# Mutating a minibinder against ribonuclease VapC

The target is ribonuclease VapC from Betaproteobacteria.

Target sequence: MGTSGKRPPSPRTRKTTAVARLWGGLRDGDLVVVDAAPLIYLLDDHPEFAPAFVGLFDLQADGKVQIAISTIAMAEVLAGPFKHGKDVLAKRYEKELANFEVVPVSQEIAVTAARLRASTGLRLPDAIQAATTLEVGAVALVTHDRDFSRLAGLRVILGEPGQHEARN

Starting binder sequence: DDDEEEEIQEYVNEINERIEEFYSNIDEMSLEDLKDFRDWAEENVDELADFDIDSETRRRLGYAFLKVEEKIKLREQAER

All structures and changes in binding described here came from computation, not from measurement.

## A49L + F65E

Predicted affinity fell with A49L + F65E, and the starting design remained the running best. The binder's A49 had grazed target R155, while F65, in helix 3, had packed against target A152 and G153. The variant could not be placed reliably on the target. Replacing a ring with a charge may have spoiled that packing, although leucine could also have crowded R155.

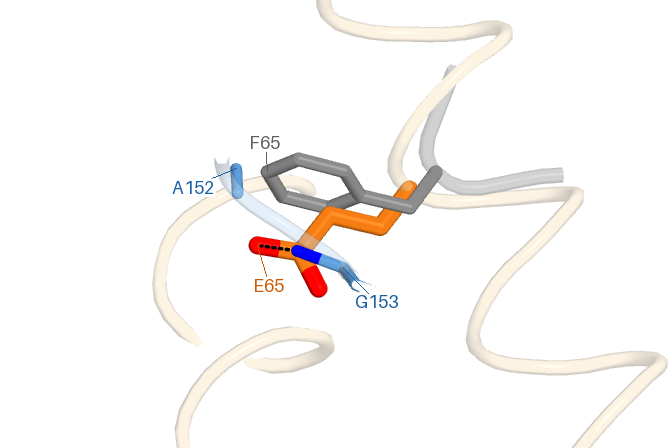
F65E beside target A152 and G153, with the old side chain in gray, the new one in orange and target residues in blue. Only one of the repeated predictions is pictured each time, with dashes for its possible hydrogen bonds; the text counts only contacts that most of the models share.

## D50N + F51I

D50N + F51I was predicted to be tolerated, without gain, and was not kept. The binder shifted: N50 hydrogen-bonded to target R21, while I51 took over from D50 the backbone hydrogen bond to target R27. F51's packing on target P11 was lost, so contacts were largely exchanged.

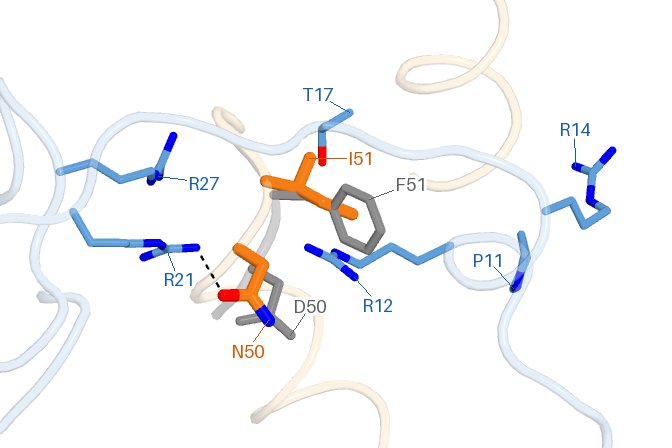
D50N and F51I with target P11, R21 and R27.

## E4Q + E7Q + R58Q + F65Q

E4Q + E7Q + R58Q + F65Q was expected to hurt and was discarded. Neither binder glutamate had made a lasting contact, but R58 had lain against target G137 and V139, and F65 against A152 and G153. No dependable binding mode emerged, perhaps because glutamine offered less packing surface at those sites.

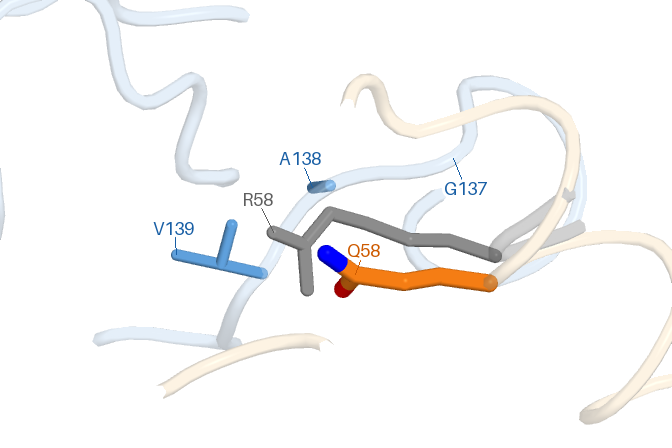
R58Q, overlaid on the earlier design's pose, near target G137 and V139.

## D52P + F65H

With D52P + F65H, predicted affinity rose sharply, giving a new running best. Binder loop position 52 only brushed target R27 before and after. H65 still packed on target G153, though no longer on A152. The binder's L66 gained packing on target R115, K67 no longer sat close to that like charge, and F51 left P11.

Proline may have stiffened the loop, and histidine preserved a flat ring that glutamate and glutamine lacked. Neither mutation was tested alone.

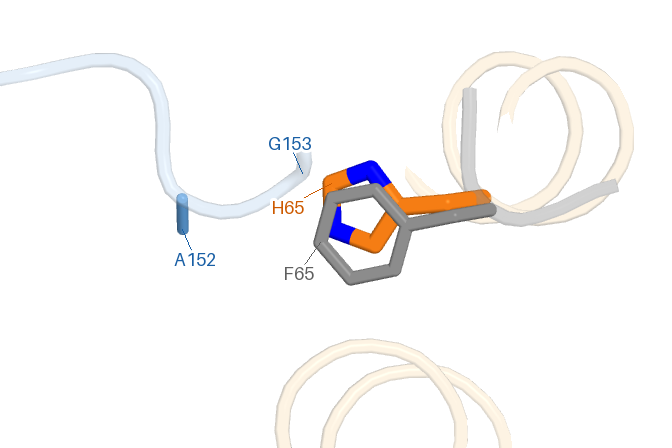
F65H beside target A152 and G153.

## E4D + E43D + E47Y + R59P

E4D + E43D + E47Y + R59P was predicted to be severely damaging and was dropped. In the binder, E4 had skimmed target R14 and T17, E47 had been free, and E43 and R59 had formed salt bridges with target K6 and E135, respectively. The variant had no credible docked position. Proline was the likeliest culprit, since it both removed a positive charge and could disrupt helix 3.

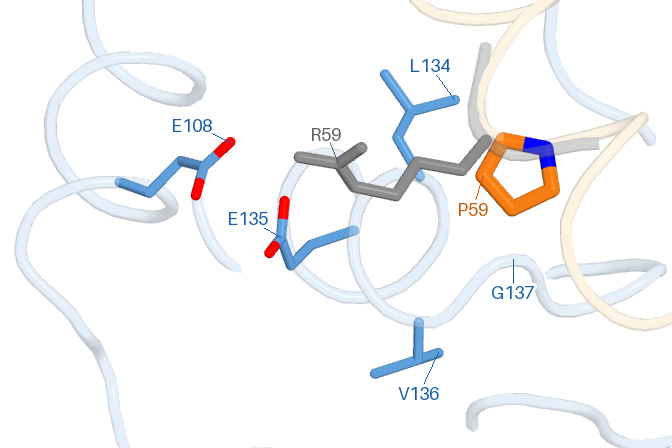
R59P, overlaid on the earlier design's pose, near target E135.

## Y11F + S55A

Y11F + S55A left predicted affinity about level, and the running best stood. Binder position 11 stayed off the target. Despite a shift in pose, A55 packed on target G137 as serine had, suggesting that the hydroxyl was dispensable.

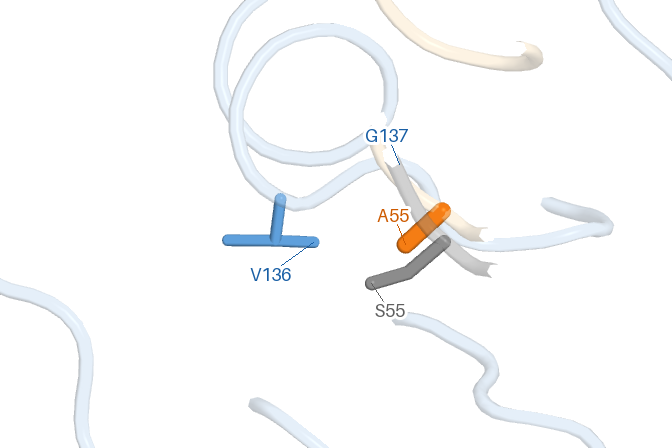
S55A beside target V136 and G137.

## R59K + Y63L

R59K + Y63L was predicted to be advantageous and became the running best. The binder's K59 kept arginine's packing and salt bridge with target E135 and also paired with target E108. L63 gave up tyrosine's hydrogen bonds to target T112 and E135, packing on L134 instead, while binder F51 lost a contact with target R14. The added charge pairing and the leucine-to-leucine contact plausibly outweighed these losses.

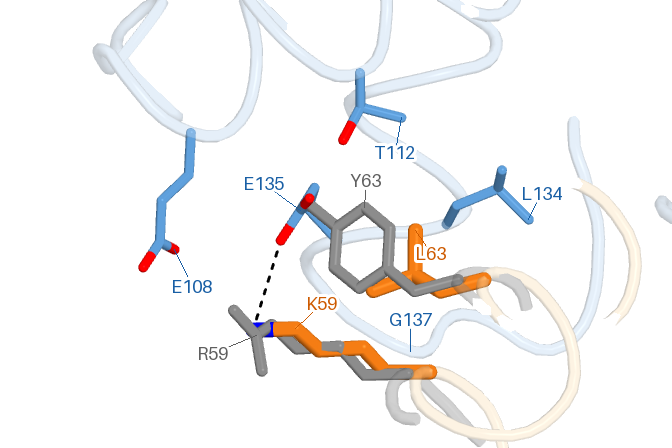
R59K and Y63L with target E108, T112, L134 and E135.

## E47R + S55G + K73Q + L74E

Predicted affinity rose with E47R + S55G + K73Q + L74E, and all were carried forward. In a shifted pose, the binder's R47 packed on target P8, though near the like-charged R7. Q73 retained lysine's hydrogen bond to the backbone of target S119 and also bonded to its side chain. G55 drew back from target G137, E74 made no contact, and binder D50 lost its links to target R21 and R27. These mixed changes did not clearly explain the gain.

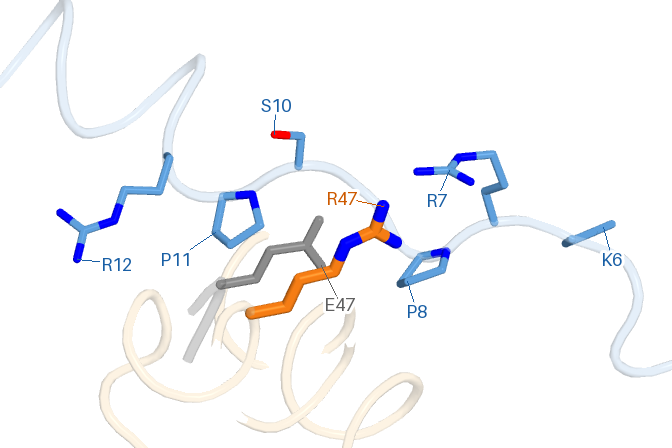
E47R beside target R7 and P8.

## E4M + L66F + E69S + E70D

E4M + L66F + E69S + E70D was expected to hurt badly and was set aside. The binder's F66 packed on target L116 but lost leucine's contact with R115. D70 kept the salt bridge to R115 without glutamate's packing. S69 lost a faint contact with target S119, and M4 touched nothing.

Although binder D50 regained its bond to R27, K59 lost E108 and Q73 lost its hydrogen bonds to S119. A bulkier residue at 66 and a shorter one at 70 may have unseated helix 3.

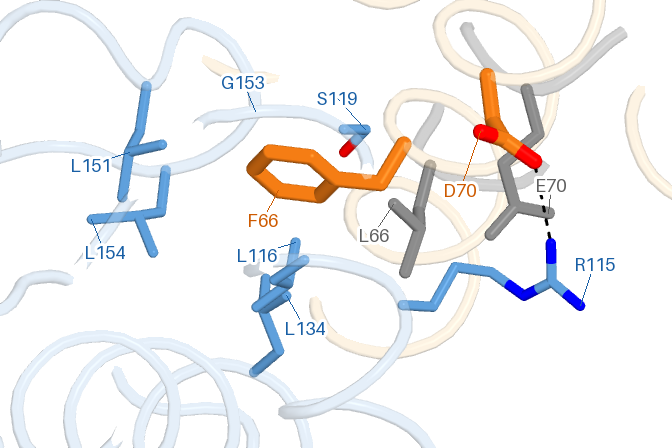
L66F and E70D with target R115, L116 and S119.

## E4M + V45I

E4M + V45I was predicted to be neutral and was not adopted. Binder position 4 again stayed clear of the target. In helix 2, V45 had packed on target G153 and L154, whereas I45 met only G153, so the extra carbon brought no evident benefit.

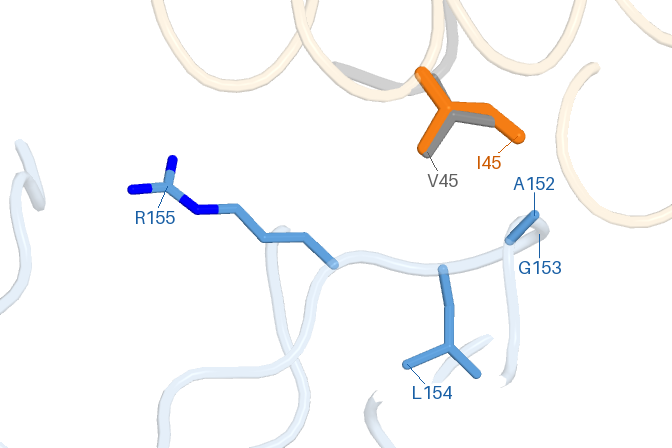
V45I beside target G153 and L154.

## D50E + Q73L

Predicted affinity hardly moved with D50E + Q73L, leaving the running best unchanged. Binder position 50 traded packing on target P11 for a backbone hydrogen bond to R27, while L73 lost glutamine's bonds to target S119. Either the changes offset each other or those bonds contributed little.

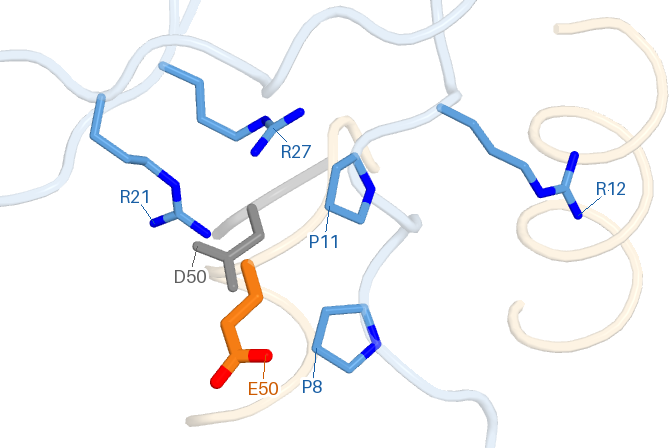
D50E with target P11, R21 and R27.

## I53V + R58W + K67A + I72V

I53V + R58W + K67A + I72V was expected to help and became the running best. The binder's W58 packed on target G137 and V139, as arginine had, and its broad ring may have covered them better. A67 still only grazed target R115 but carried no charge to repel it. Neither new valine contacted the target. The pose shifted, and binder Q73 exchanged its bond to the S119 side chain for packing. No mutation could be credited individually.

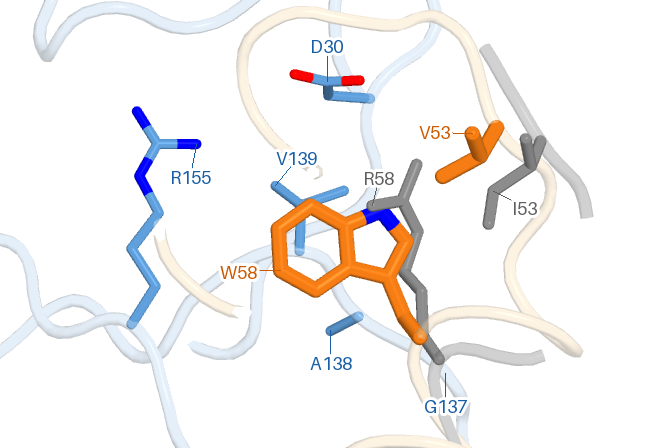
R58W and I53V with target G137, A138 and V139.

## A41L + N44Q + L48M + F51V

A41L + N44Q + L48M + F51V made no appreciable difference to predicted affinity and was not retained. Binder positions 41, 44 and 48 stayed off the target, and V51 skimmed target R27 as phenylalanine had. Binder L63 lost its packing on target L134 at no apparent cost.

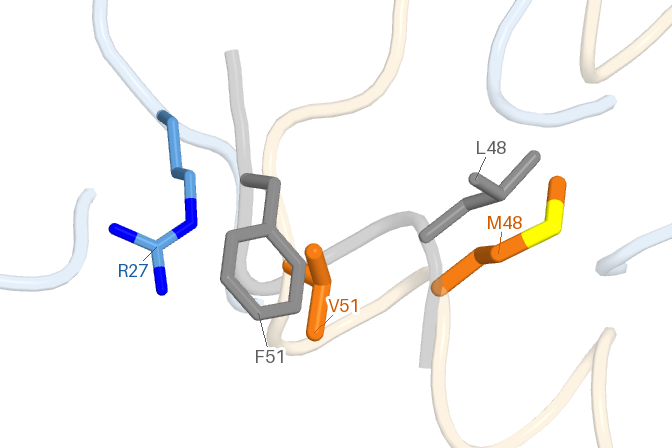
F51V and L48M near target R27.

## E42D + A49G + K59E + A67F

Predicted affinity fell steeply with E42D + A49G + K59E + A67F, which was rejected. The binder's E42 and A49 had packed on target A152 and R155, respectively, K59 had paired with E135, and A67 had brushed R115. No trustworthy complex was obtained. Charge reversal opposite E135 probably contributed, and glycine may have weakened helix 2.

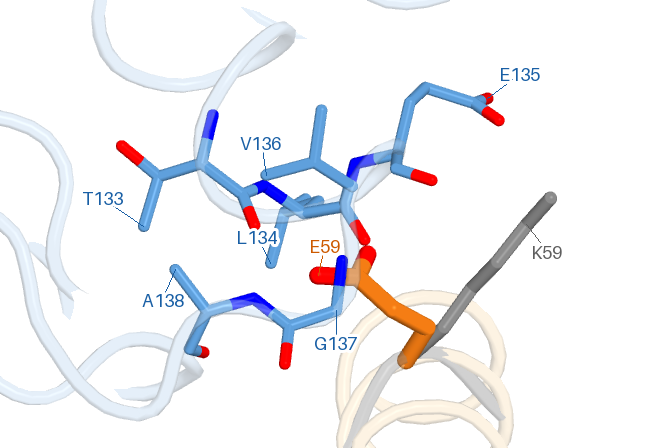
K59E, overlaid on the earlier design's pose, near target E135.

## F51I + R80Q

F51I + R80Q was predicted to have little effect and was not kept. The binder's I51 made only glancing contact with target P11 and R27, and terminal position 80 remained away from the interface.

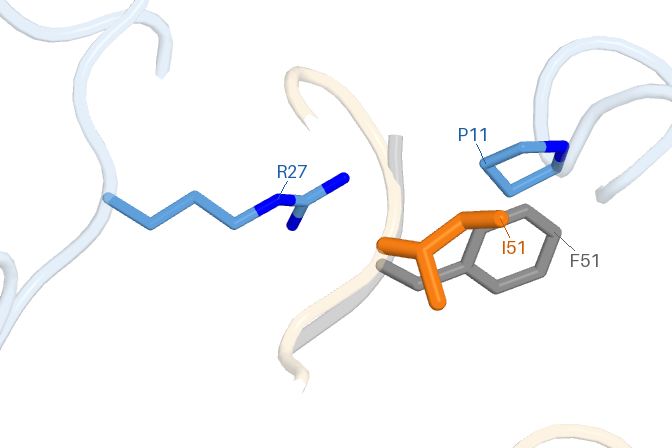
F51I near target P11 and R27.

## The final design

The best design overall combined E47R + D52P + I53V + S55G + R58W + R59K + Y63L + F65H + K67A + I72V + K73Q + L74E. Its predicted affinity was far above that of the start, and its interface was modelled with confidence.

Final binder sequence: DDDEEEEIQEYVNEINERIEEFYSNIDEMSLEDLKDFRDWAEENVDRLADFPVDGETWKRLGLAHLAVEEKVQEREQAER

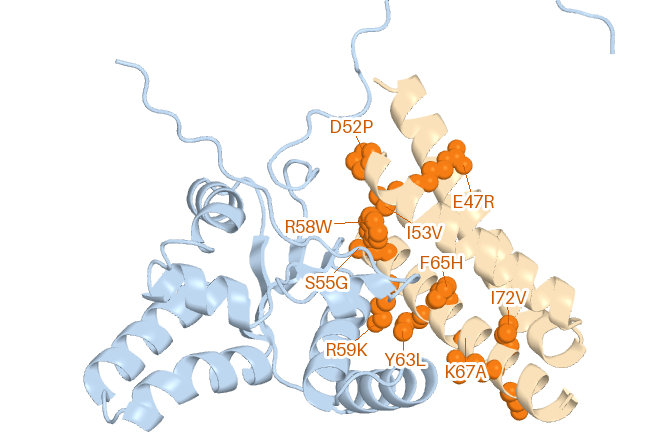
The final complex, with the target in pale blue, the binder in pale orange and side chains that differ from the start as orange spheres.

## What this target wants from a binder

The predictions favored an interface carried by binder helix 3. It placed tryptophan at 58 over target G137 and V139, a positive side chain at 59 against E135, leucine at 63 near L134, and a ring at 65 over A152 and G153. Binder L66 and E70 together held target R115, with L66 also covering L116.

Helix 2 supported this with E42 against target A152, compact V45 and A49 along G153 to R155, and D50 near R21 and R27. Binder positions 50, 51, 55 and 73 tolerated varied side chains.

The changes to avoid, each seen only alongside other mutations, were proline or glutamate at 59, glutamate or glutamine at 65, and a bulkier residue at 66 combined with a shorter acid at 70.